Designing a minibinder against phosphatidylglycerophosphatase A

The target, phosphatidylglycerophosphatase A from the Terrabacteria group: MSKPKLLYNRDEMLKINIDTLKNRCNVSVLDIAKIAQQQQSKYYPGIDINLCVESVEKILTFRDVFHHIQFAAEVDRLAEEKMFKGPIQDILFYDLGLFGIDETIGLDVARNYGAIGQTNFGDIDVNKHGIVKRLNDAGKTEGIVHTMMDDIVGAIAAAASTRVAQVMNEDIALENPSYQKISLFDLKKRKR

The starting binder, 64 residues long: MEEIYQYIIEFYKEENIKPPGMLKFIEFLFEAAKEGDEGAKKVLQFLADFLKEYRKKQENRDDQ

Here is the predicted structure of the unmutated complex.
Amino acid sequence: MSKPKLLYNRDEMLKINIDTLKNRCNVSVLDIAKIAQQQQSKYYPGIDINLCVESVEKILTFRDVFHHIQFAAEVDRLAEEKMFKGPIQDILFYDLGLFGIDETIGLDVARNYGAIGQTNFGDIDVNKHGIVKRLNDAGKTEGIVHTMMDDIVGAIAAAASTRVAQVMNEDIALENPSYQKISLFDLKKRKR
Amino acid sequence: MEEIYQYIIEFYKEENIKPPGMLKFIEFLFEAAKEGDEGAKKVLQFLADFLKEYRKKQENRDDQ
Repeated sequence: MSKPKLLYNRDEMLKINIDTLKNRCNVSVLDIAKIAQQQQSKYYPGIDINLCVESVEKILTFRDVFHHIQFAAEVDRLAEEKMFKGPIQDILFYDLGLFGIDETIGLDVARNYGAIGQTNFGDIDVNKHGIVKRLNDAGKTEGIVHTMMDDIVGAIAAAASTRVAQVMNEDIALENPSYQKISLFDLKKRKR
Repeated sequence: MEEIYQYIIEFYKEENIKPPGMLKFIEFLFEAAKEGDEGAKKVLQFLADFLKEYRKKQENRDDQ
């Protein structure tokens, strides 16, 4: 392995982010990959879950995603310890909504794939109850706050979903040049 | 607490990481910290420490 003096190289950021997601909300890369696969399955036949896993892992190597995850995890942790005062403590602890701030943070992560990433985040946000319910059902929700992390998870899923769609479009275009003329615009339009 | 907040703001201003939503929440936390919110103070301190470690490793890269 070469010895670039990189700040939190990609492998380090990936490992730290995976550990943080597991420790804070009992969410695995596979859990997020399944959300991305489900979102894209309506538009593309035969999505390989390994493509979705790879896409999630790619997103978890981004510097801005790393900063957002570590920030969100600490906010949630301190809310668990009831260290905030006034309404912000209740808002974080009971997941009452941060007047759009938490959604804006999620959009920061999702925009790594531009307007399409933001649109995919919007679609996942409409299904927010499913993501929140699954995380609660996955077990470590008792006495655990993951208010900030839930939006981050949704944003990572949206970004990964967008990458999956880009890869699928590229593969379809390579295998069927005439299909690119007829179908790629329609496929992209449906993801908006 | 002013010094901590200014360090965070200057870090993101200088870096090619522009998290507008996160910066908006950081500003909210700074106002709460000025009013004595211990959780807000701890988040800001954590973030400053995280950014110092991040920059420290980046400086090592530049030395190579």

The site was largely helical. Target F71, V75, L78, F84 and I88 offered a hydrophobic surface to the binder's second and third helices. Around it, target H67 met binder F11, Y12 and F50, target D108 hydrogen-bonded to the backbone of binder G21 and M22, and target L7 and Y8 lay against binder Y54. All structures and binding outcomes here were computed predictions, not measurements. A script chose the binder mutations, building each variant on the baseline, the best design up to that point.

The first variant, E to K at position 38, kept predicted affinity about at baseline. Both side chains only grazed target M83 from the third helix, which suggested that charge mattered little there.

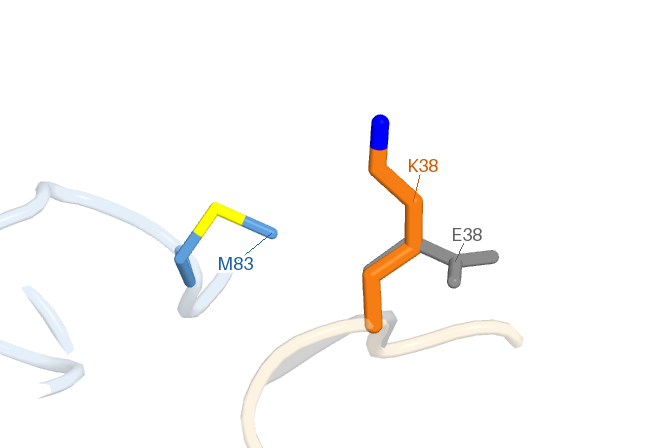
E to K at position 38 beside target M83, with the old side chain gray, the new one orange and target residues blue. Dashes in these pictures mark polar contacts in a single prediction; some don't hold up in repeat predictions, and the text doesn't count them.

For P to E at position 19 with F to M at position 28, the binding prediction was a large loss. The model could not place this variant reliably. Binder P19 had brushed target H68 and D108, and binder F28 had rested on target I88. An acid near D108 or the loss of an aromatic ring might have been responsible.

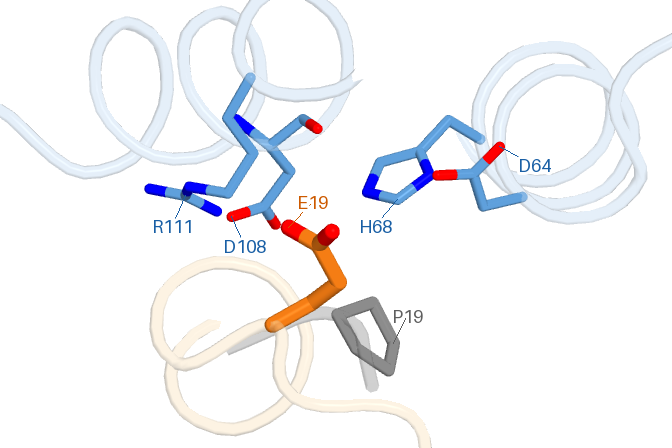
P to E at position 19, overlaid on the earlier pose, with target D64, H68, D108 and R111.

Carrying N to S at position 16 and F to L at position 46, the modelled complex appeared much less stable, and its pose was uncertain. Binder N16, in a loop, had hardly reached target R63, whereas binder F46 had lain against target E74. The ring was the likelier loss, though neither mutation was tested alone.

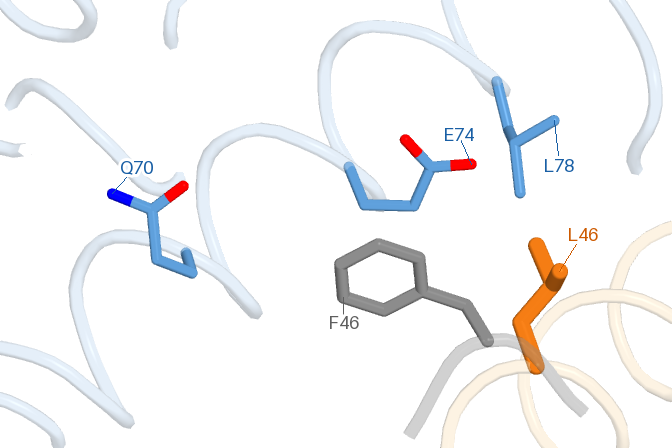
F to L at position 46, with target Q70, E74 and L78.

Together, L to Q at position 23 and Q to I at position 58 sharply lowered predicted affinity. Neither position held a steady target contact before or after, so any effect was probably indirect. Elsewhere, binder E15 lost its salt bridge to target R63 and binder I17 left the same arginine, while binder Y54 reached it and binder F28 reached target I101.

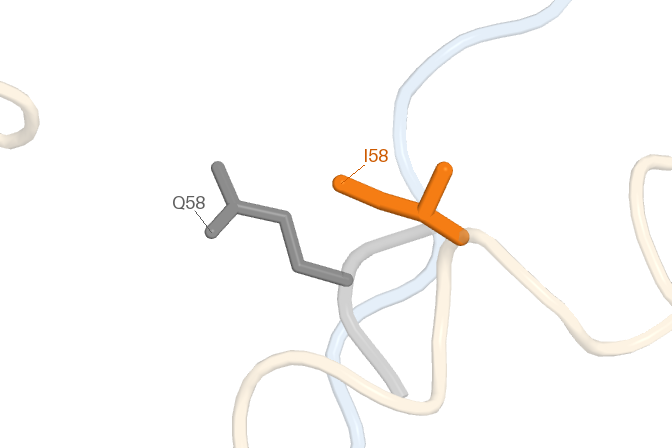
Q to I at position 58, with the old binder overlaid on the new pose and no target residue close enough to draw.

For D to E at position 37 with Y to F at position 54, the prediction was essentially no change. Binder E37 kept the aspartate's contacts with target F84 and K85, including the hydrogen bond to the K85 backbone, and added I88. Binder F54 kept target Y8 and traded L7 for R63, F66 and H67. These extra contacts brought no evident benefit, and the baseline stayed.

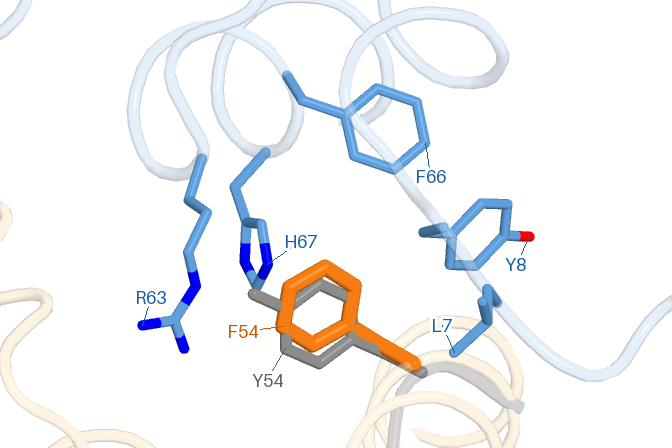
Y to F at position 54, with target L7, Y8, R63, F66 and H67.

With F to L at both positions 25 and 46, the modelled complex appeared far less stable and had no dependable pose. Binder F25 had touched target F71, V75, I88, I101 and M148. Leucine at 46 had now featured in two large losses, which cast suspicion on it without clearing leucine at 25.

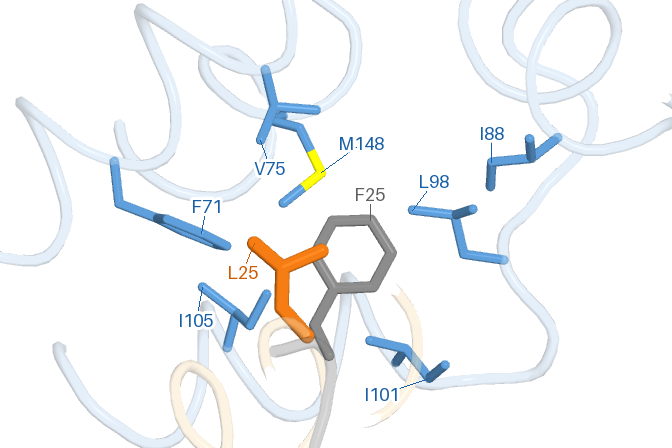
F to L at position 25, overlaid on the earlier pose, with target residues including F71, V75, I88 and I101.

Changing R to K at position 55 left predicted affinity near baseline. The swap preserved the positive charge at a position with no steady target contact, although neighboring Y54 picked up target F66.

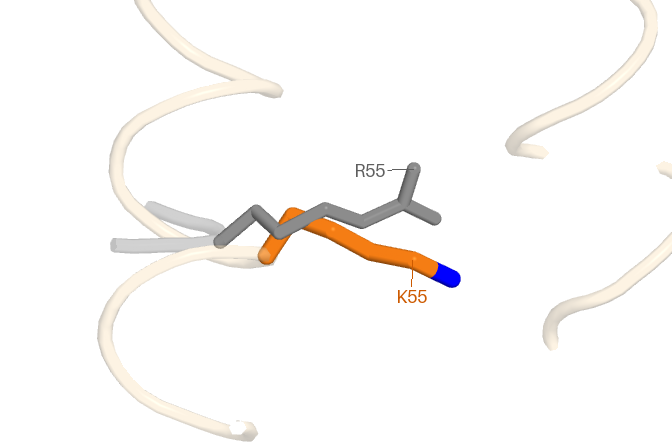
R to K at position 55, with no target residue close enough to draw.

For K to R at position 24 with L to F at position 29, the prediction was a gain, and both entered the baseline. Binder residue 24 merely shifted a glancing contact from target I101 to T104. Binder L29 had touched only target F71, but F29 also reached V75 and F84, while binder F25 gave up V75 and I88. The larger ring plausibly filled this hydrophobic patch better, though its contribution was not isolated.

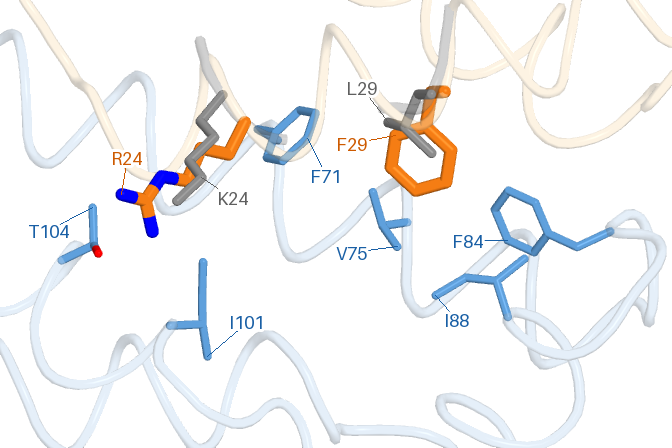
L to F at position 29 and K to R at position 24, with target F71, V75, F84, I88, I101 and T104.

Carrying P to V at position 19 and M to D at position 22, the modelled complex appeared much less stable. Valine grazed target H68 and D108 as proline had. Binder M22 had packed against target H68 and F71, but aspartate held no steady contact. Binder P20 moved from target D108 onto those two residues, and binder K18 came near the like-charged target R111. A short, charged side chain seemed a poor replacement for methionine against these rings.

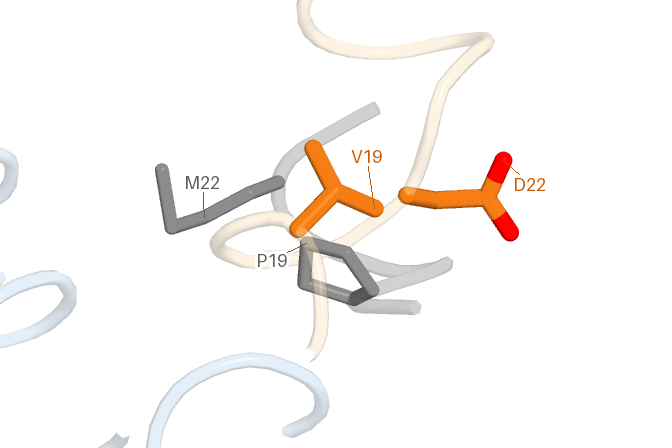
M to D at position 22 and P to V at position 19, with the old binder overlaid on the new pose and no target residue close enough to draw.

Changing D to N at position 49 held predicted affinity about level. Neither residue made steady contact with the target, so this charge appeared dispensable.

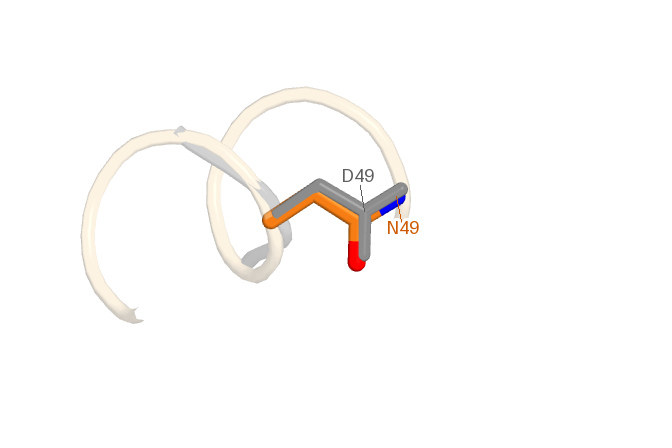
D to N at position 49, with no target residue close enough to draw.

For F to M at position 25 with N to E at position 60, the prediction was little change. Flexible methionine kept the ring's contacts with target F71, L98, I101 and M148 and added D102 and I105, while binder residue 60 lost a faint contact with target P4. Position 25 apparently did not require an aromatic ring. Neither mutation was retained.

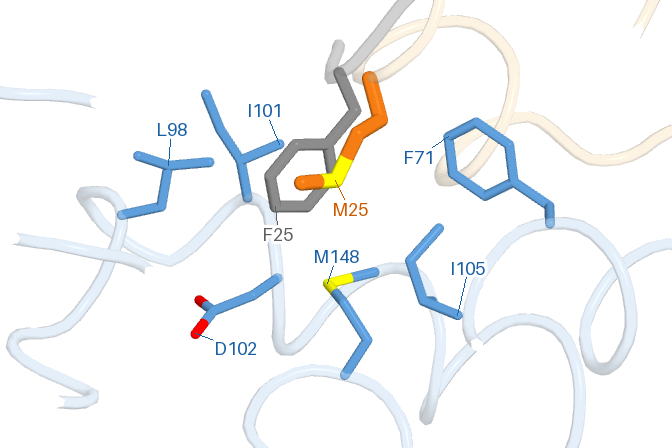
F to M at position 25, with target F71, L98, I101, D102, I105 and M148.

With M to V at position 22 alone, the modelled complex appeared far less stable, and no reliable pose emerged. Valine is hydrophobic but short and branched, and probably could not span target H68 and F71 as methionine did. Together with the aspartate variant, this suggested that reach mattered as well as nonpolar character.

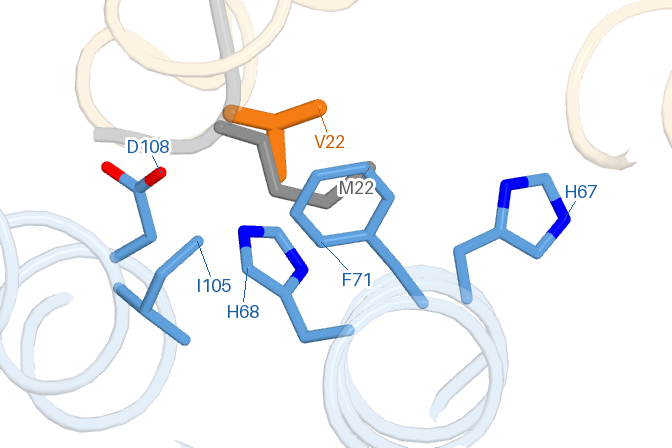
M to V at position 22, with target H67, H68, F71, I105 and D108.

Changing Y to W at position 54 kept predicted affinity around baseline. In that baseline, tyrosine touched target Y8 and R63 and hydrogen-bonded to R63. Tryptophan lost the bond but added M13, F66 and H67, perhaps an even trade, and it was not adopted on its own.

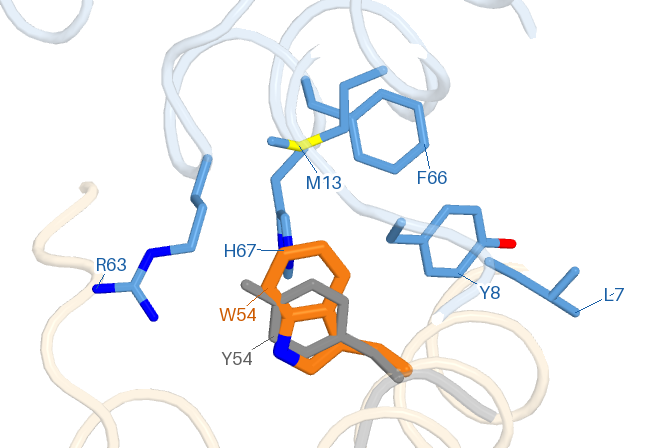
Y to W at position 54, with target L7, Y8, M13, R63, F66 and H67.

For F to A at position 25 with Y to W at position 54, the prediction was a gain, and the pair joined the baseline. Tryptophan made much the same contacts as in the previous variant, plus target L7. Alanine kept only target F71, but binder F28 newly reached target F99 and I101. Since tryptophan alone had been neutral, the gain appeared to need alanine, by itself or in combination. Removing much more bulk than leucine or methionine had may have let the second helix settle differently.

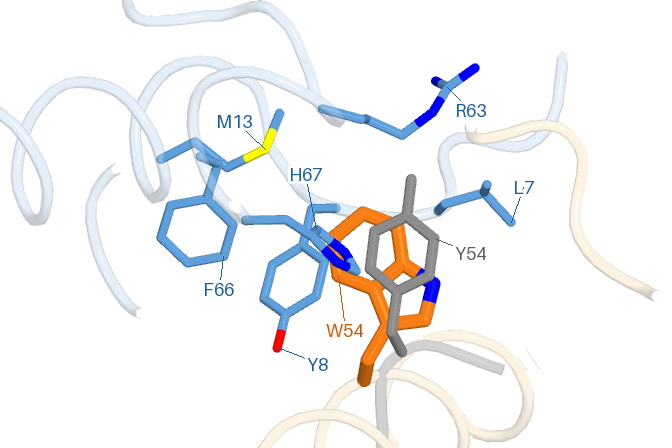
Y to W at position 54, shown among target L7, Y8, M13, R63, F66 and H67.

Carrying P to V at position 19 alone, the modelled complex appeared more stable, and this became the baseline. Both residues lay against target H68, and binder M22 lost target I105, so the contacts did not explain the gain. The result did point to aspartate at 22 as the cause of the earlier paired loss, although the baseline had since changed.

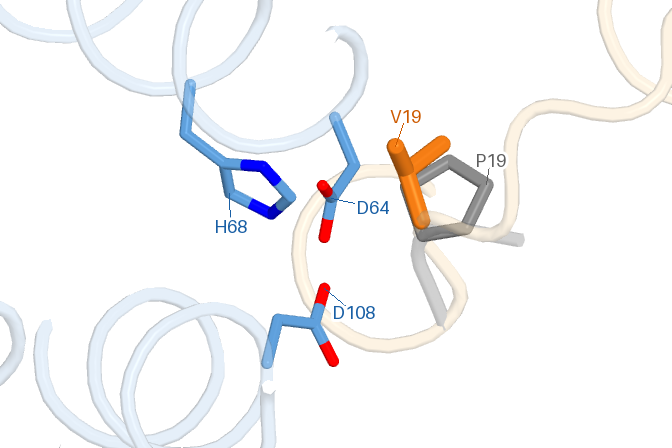
P to V at position 19, with target D64, H68 and D108.

That variant was the best overall, with a confidently modelled interface and much stronger predicted binding than the start. It carried V19, R24, A25, F29 and W54.

The final sequence: MEEIYQYIIEFYKEENIKVPGMLRAIEFFFEAAKEGDEGAKKVLQFLADFLKEWRKKQENRDDQ

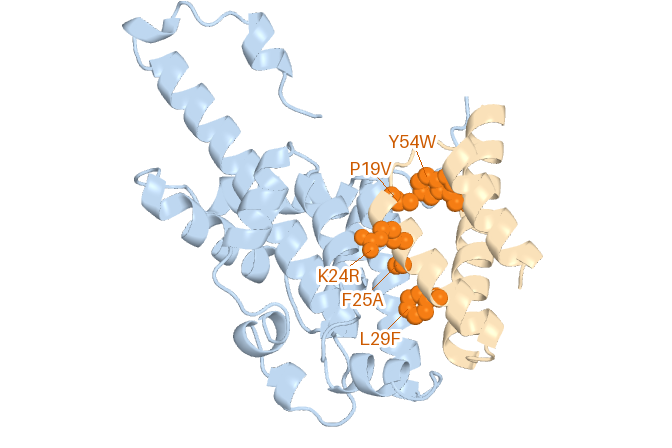
The final complex, with the target pale blue, the binder pale orange and the side chains that differ from the start as orange spheres.

Overall, the predictions favored hydrophobic cover around target F71, supplied by binder M22, I26, F29, V43 and L47, with a long side chain at 22 and a small one at 25 beside F28. Aromatic residues lined the rest of the site: binder F11, Y12 and F50 on target H67, binder F46 on target Q70 and E74, and binder W54 between target Y8 and F66. Hydrogen bonds secured the edges, from the backbone of binder G21 and M22 to target D108, and from binder D37 and G39 to the backbone of target K85 and M83. Valine was preferred to proline at binder position 19, while the substitutions tried at 38, 49 and 55 mattered little.

The predictions argued against short or charged residues at binder position 22 and, less certainly, leucine at 46 and the pairing of glutamate at 19 with methionine at 28. They also cautioned against assuming that positions without target contacts, such as 23 and 58, were free to change.